# Editing a nanobody against a DUF3263 domain-containing protein

The starting design is a 125-residue nanobody whose CDR loops sit against a mostly helical patch of its target, a DUF3263 domain-containing protein. All structures and binding effects here are computed, not measured.

Target sequence: MGVTVPYMEPGELAERERSILALERRGFTGPGAKERAIREELGLAPVRYYQLLNALLDDPRALAADPVTVNRLRRVRQSRRTER

Starting nanobody: QVQLVETGGGLVQTGGSLRLSCKASGRTSGIRAMGWFRQAPGKERDFVAKIFSISGTTTYADSVKGRFTISRDNASNMVYLLMNNLKPEDTAVYYCAATRRLSDDLNDEKDYDYWGQGTQVTVSS

Numbering is sequential along each chain, not by an antibody scheme. In CDR1, R32 hydrogen-bonds to the backbone of target E41. In CDR2, F52 rests on target E15, and I54 lies against target S19, E41 and L42. Binder S55 and T57 both touch target R18 and hydrogen-bond to target E15 and R18, respectively. In CDR3, L102 meets target E15 and D105 meets target P6, while D104 contacts target A14, E15 and R18.

Each variant is built on and compared with the best design so far, called the template.

## Variant 1: S55->Y and D104->F

S55->Y with D104->F gives a large predicted loss. In the template, S55 hydrogen-bonds to target E15, while D104 bonds to that residue's backbone and forms a salt bridge with target R18. The variant cannot be placed reliably. Phenylalanine can make neither of the aspartate's bonds, a plausible cause, although the bulky tyrosine may contribute.

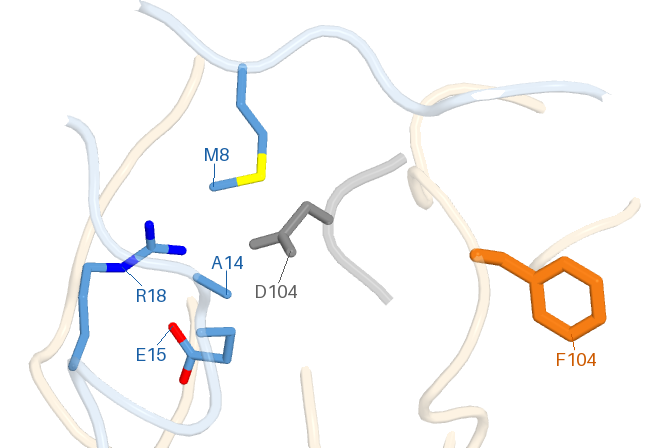
D104->F laid onto the template's pose, with the old side chain gray, the new one orange, and target M8, A14, E15 and R18 blue. Only one of the repeated predictions is pictured each time, with dashes for its possible hydrogen bonds; the description keeps to bonds found in a majority of the models.

## Variant 2: F52->W and I54->L

Together, F52->W and I54->L are predicted to weaken binding. The original residues pack against target E15, S19, E41 and L42, and no dependable arrangement emerges for their replacements. A larger ring or a shifted branch point may fit this surface poorly.

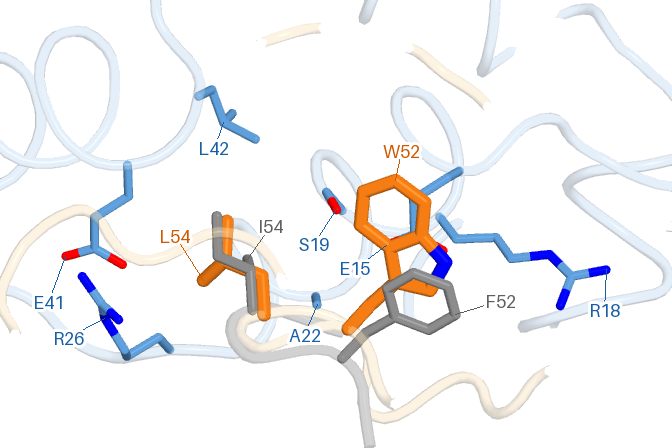
F52->W and I54->L among target E15, S19, E41 and L42.

## Variant 3: L102->Y and D104->E

The pairing of L102->Y and D104->E is computed to be unfavorable. Both template residues contact target E15, but the new contacts are uncertain. Glutamate keeps the negative charge, so its extra length, the tyrosine's bulk or both may be responsible.

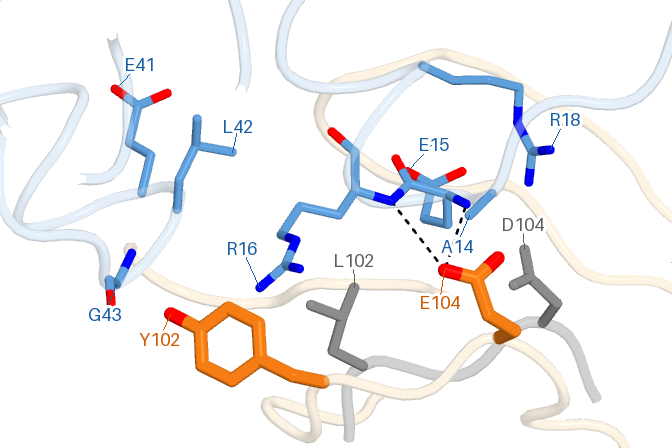
L102->Y and D104->E near target A14, E15, R16 and R18.

## Variant 4: G30->R

G30->R leaves predicted binding about the same. The glycine has no persistent target contact, and the arginine only grazes target E40. Nearby opposite charges apparently add little here, and the edit is not kept.

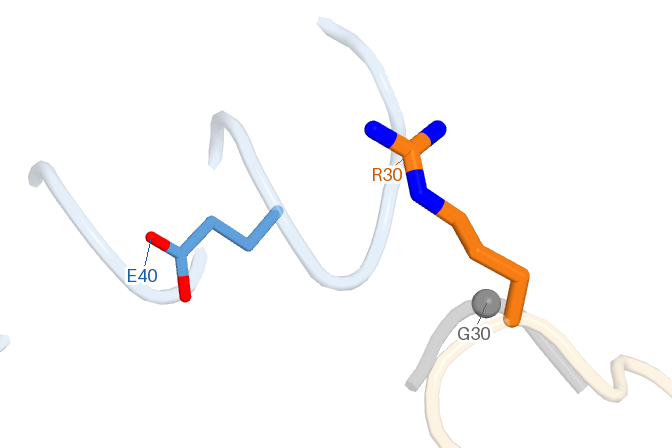
G30->R beside target E40.

## Variant 5: D104->Y

On its own, D104->Y is predicted to destabilize the complex greatly. The aspartate touches target A14, accepts a hydrogen bond from the target E15 backbone and pairs with target R18. With tyrosine, the nanobody has no well-defined placement. This single edit suggests that the site needs a compact, charged group that a neutral ring cannot replace.

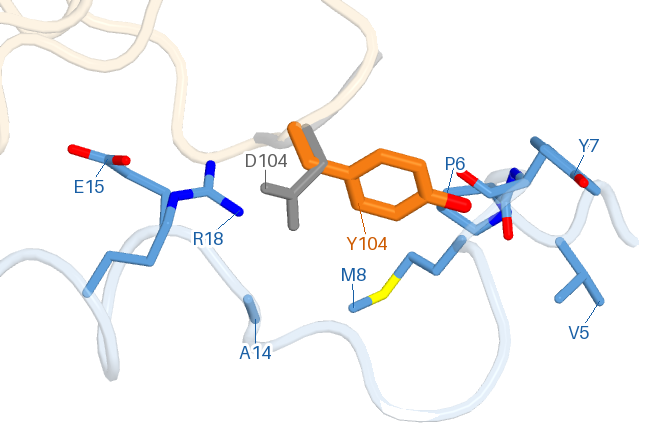
D104->Y laid onto the template's pose, with target residues including A14, E15 and R18.

## Variant 6: F52->H and D104->E

A predicted loss follows from F52->H and D104->E. Histidine offers a smaller, more polar ring where F52 rests on target E15, and glutamate lengthens the acid paired with target R18. The resulting geometry is uncertain. Both variants with E104 lose, hinting that charge alone is insufficient, though neither isolates that edit.

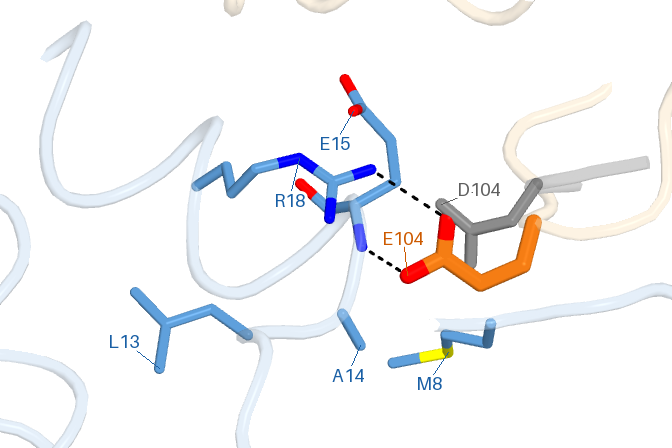
D104->E with target M8, L13, A14, E15 and R18.

## Variant 7: F52->Y and I54->V

F52->Y with I54->V is predicted to strengthen binding. Y52 still rests on target E15, V54 keeps target S19, E41 and L42, and binder L102 gains contact with target R16. These conservative changes may let the loops settle more closely, but their separate contributions are unknown. Both enter the template.

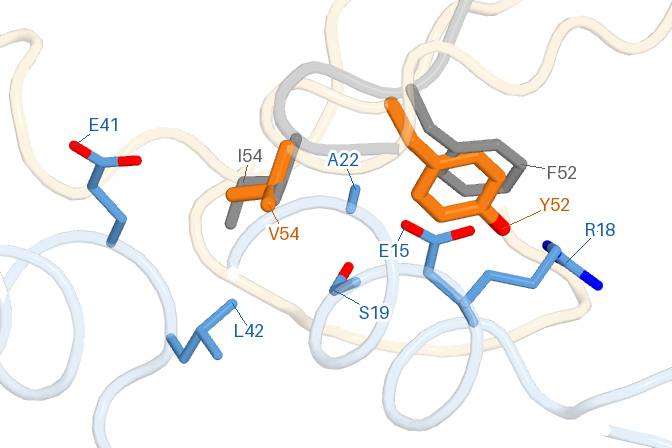
F52->Y and I54->V among target E15, S19, E41 and L42.

## Variant 8: Y52->R and V54->H

Combining Y52->R and V54->H is computed to be highly unfavorable. No trustworthy binding mode replaces the template's packing against target E15, S19, E41 and L42. Although arginine could in principle pair with a glutamate, aromatic and aliphatic shape may matter more at these positions.

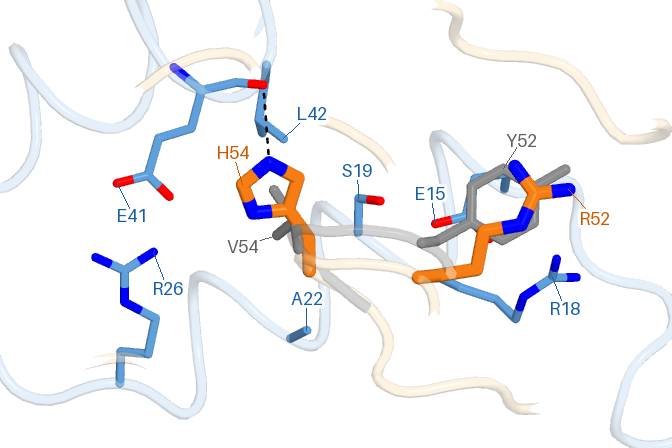
Y52->R and V54->H near target E15, S19, E41 and L42.

## Variant 9: V54->T and S55->D

V54->T and S55->D are predicted to weaken binding sharply. Threonine puts a hydroxyl where valine meets target L42, and aspartate puts a negative charge where serine hydrogen-bonds to target E15. Charge repulsion and poorer packing are both plausible, but the modelled placement is too uncertain to confirm either.

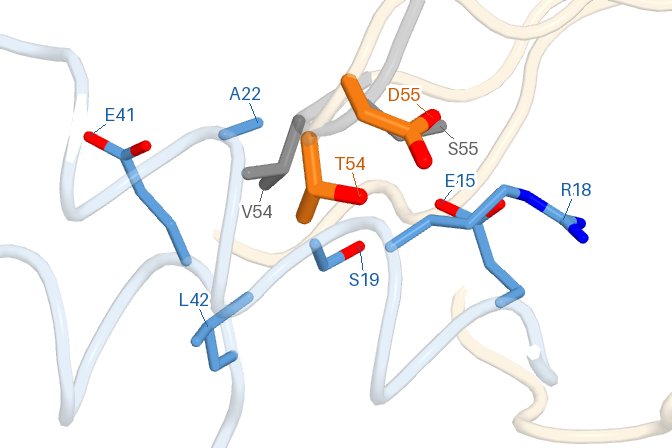
V54->T and S55->D laid onto the template's pose, near target E15, R18, S19 and L42.

## Variant 10: V54->L and L102->W

The result of V54->L with L102->W is a large predicted loss. L54 keeps valine's partners, and W102 extends beyond target E15 and R16 to S19 and L42. However, binder D104 loses its salt bridge to target R18, and binder R32 loses a hydrogen bond that the template makes to the target E40 backbone. The added bulk may buy packing by displacing more valuable polar contacts.

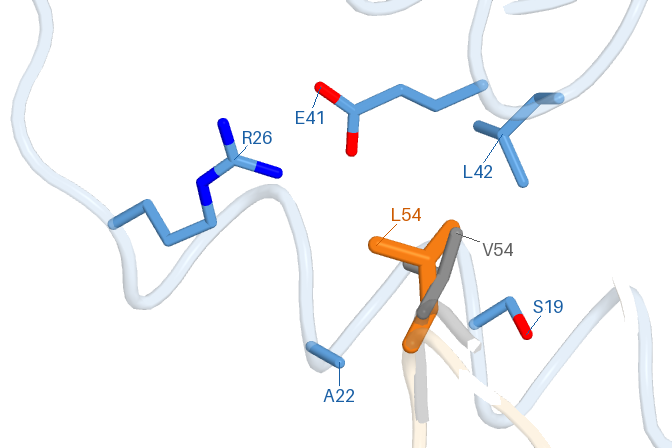
V54->L with target S19, A22, R26, E41 and L42.

## Variant 11: N107->Y

N107->Y is computed to be favorable and joins the template. Neither residue at this CDR3 position touches the target consistently, so the contacts do not explain the gain.

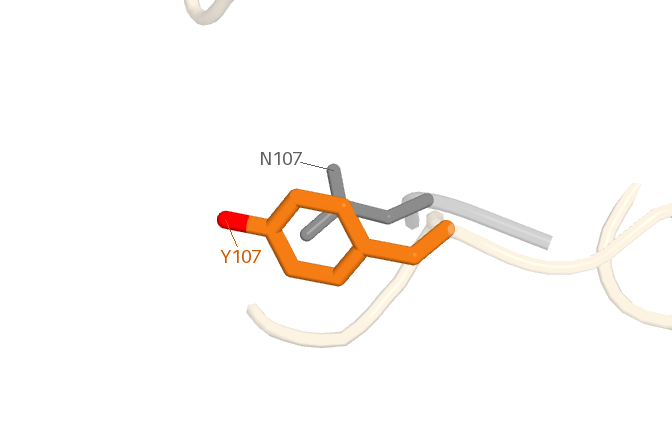
N107->Y, with no target residue close enough to draw.

## Variant 12: D108->S

With D108->S, predicted binding is essentially unchanged. Neither aspartate nor serine makes a lasting target contact, consistent with a position outside the interface. The template keeps D108.

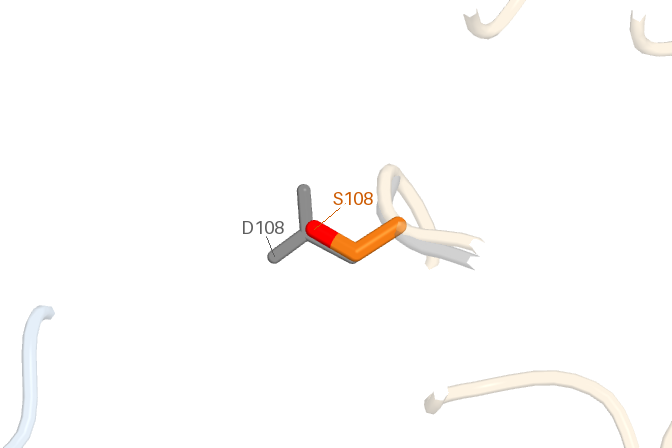
D108->S with the old binder laid onto the new pose and no target residue near enough to show.

## Variant 13: S29->D and R32->L

S29->D plus R32->L is predicted to destabilize the complex severely. R32 hydrogen-bonds to the backbone of target E40 and E41, whereas L32 merely leans on E41. The faint contact between binder S29 and target E40 also disappears. Leucine's inability to donate side-chain hydrogen bonds and aspartate's charge near an acidic patch could both contribute.

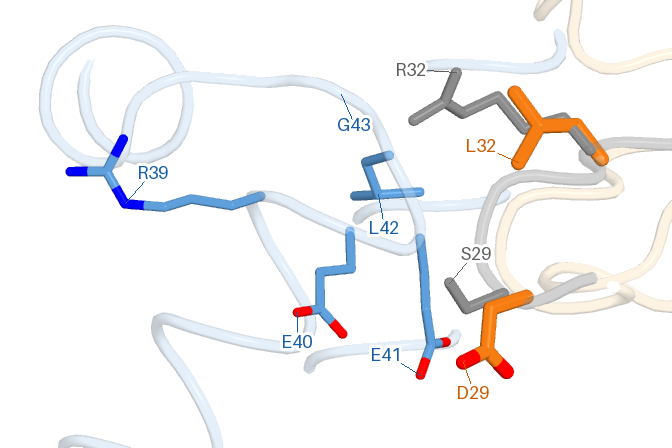
S29->D and R32->L near target R39, E40, E41, L42 and G43.

## Variant 14: R32->N and D104->Y

R32->N with D104->Y brings a large predicted loss. The edits replace the residues holding the target E40 and E41 backbone and target R18, and no clear docking arrangement remains. D104->Y is already very costly alone in variant 5, so this says little about asparagine.

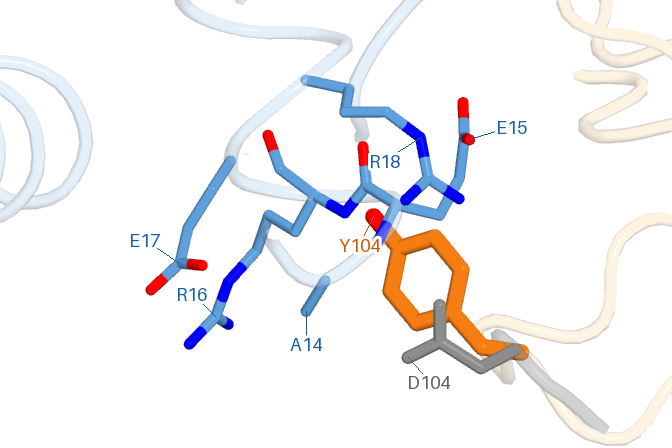
D104->Y laid onto the template's pose beside target A14 through R18.

## Variant 15: S55->L and L102->K

S55->L and L102->K together are computed to be strongly unfavorable. Leucine cannot reproduce serine's hydrogen bond to target E15, and lysine brings a positive charge where L102 lies against target E15 and R16. The lost bond or repulsion from target R16 could be responsible, though the variant's contacts remain unresolved.

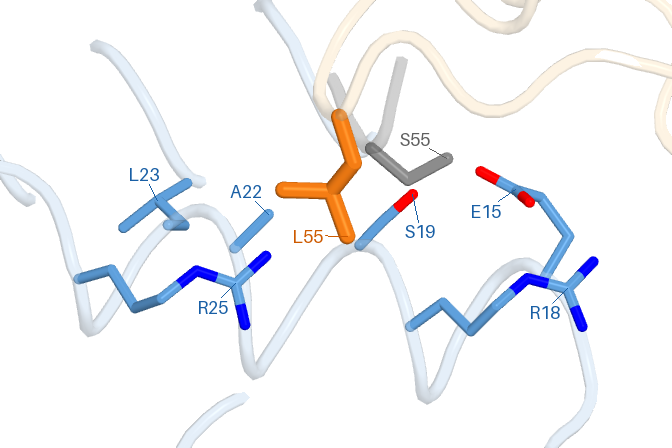
S55->L laid onto the template's pose, near target E15, R18, S19 and A22.

## Variant 16: G30->R and G56->S

G30->R with G56->S is predicted to stabilize the complex. Where G30 only brushes target E40, R30 forms a salt bridge, and binder S29 gains a hydrogen bond to the same glutamate. Position 56 has no sustained target contact before or after. Because G30->R alone is neutral in variant 4, the gain may depend on S56 or on the edits adopted since then. Both edits are carried forward.

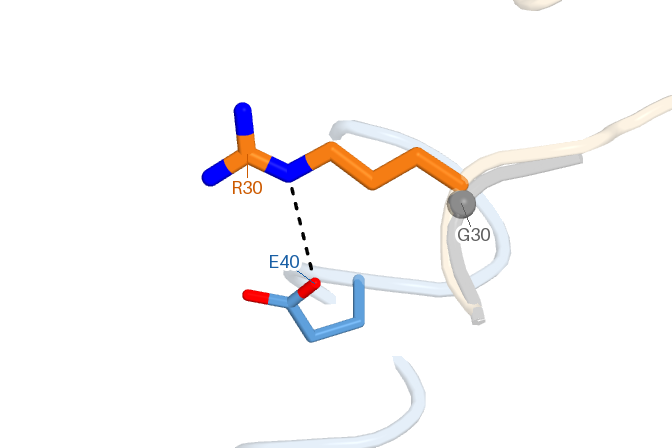
G30->R and target E40, with the old binder laid onto the new pose.

## Variant 17: S55->D and D104->L

A steep predicted loss accompanies S55->D and D104->L. An acid replaces the hydrogen-bond partner of target E15, and a hydrocarbon side chain replaces the salt-bridge partner of target R18. No reliable complex is modelled, but the result agrees with earlier losses involving these positions.

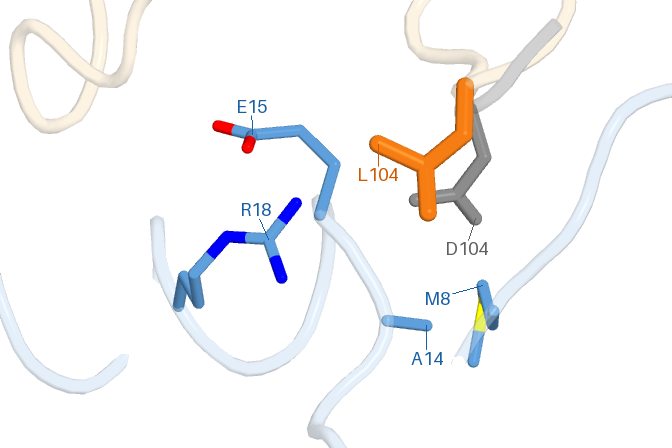
D104->L laid onto the template's pose with target M8, A14, E15 and R18.

## Variant 18: L102->G

L102->G is predicted to weaken binding. Leucine in this template contacts target E15, R16 and L42, while glycine scarcely reaches E15. Binder T57, D104 and Y107 gain packing against target R18, E15 and P6, respectively, but binder S29 and R30 lose their bonds to target E40. The leucine may therefore help orient the whole nanobody, and it stays.

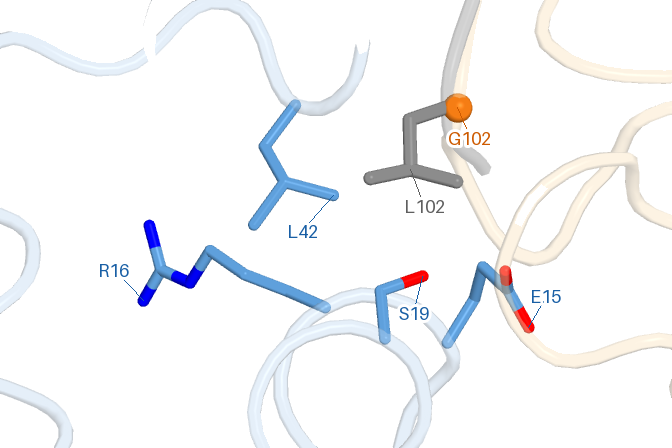
L102->G with target E15, R16, S19 and L42.

## The resulting design

The best design is variant 16, carrying G30->R, F52->Y, I54->V, G56->S and N107->Y. It shows a large predicted gain over the start, and its interface is modelled with confidence.

Final nanobody: QVQLVETGGGLVQTGGSLRLSCKASGRTSRIRAMGWFRQAPGKERDFVAKIYSVSSTTTYADSVKGRFTISRDNASNMVYLLMNNLKPEDTAVYYCAATRRLSDDLYDEKDYDYWGQGTQVTVSS

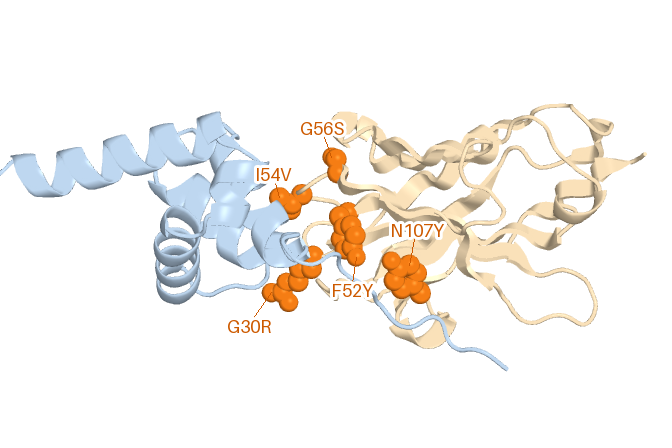
The whole final complex, with the target pale blue, the binder pale orange and side chains that differ from the start as orange spheres.

## What this target wants from a binder

The predictions favor a short acid at binder position 104, where aspartate engages both target R18 and the E15 backbone, and a medium-sized hydrophobic residue at 102, where leucine covers target E15, R16 and L42. Single edits support the importance of both positions.

The CDR2 preferences rest on paired edits and are less certain. They point to tyrosine at 52 against target E15, together with valine at 54 against target S19, E41 and L42. Small hydroxyl residues at 55 and 57 supply hydrogen bonds to target E15 and R18, although 57 is never varied.

Around target E40 and E41, the predictions favor hydrogen-bond donors and positive charge: binder S29, R32 and R30, the last in company with S56. Binder Y107 is also favored, for no evident contact reason.

The changes to avoid are replacing binder D104 and stripping the side chain from L102. Paired edits also argue against acids at 29 or 55, losing the arginine at 32, and large side chains at 54, 55 or 102. Extra packing is not expected to help when it costs the polar bonds to target R18 and E40.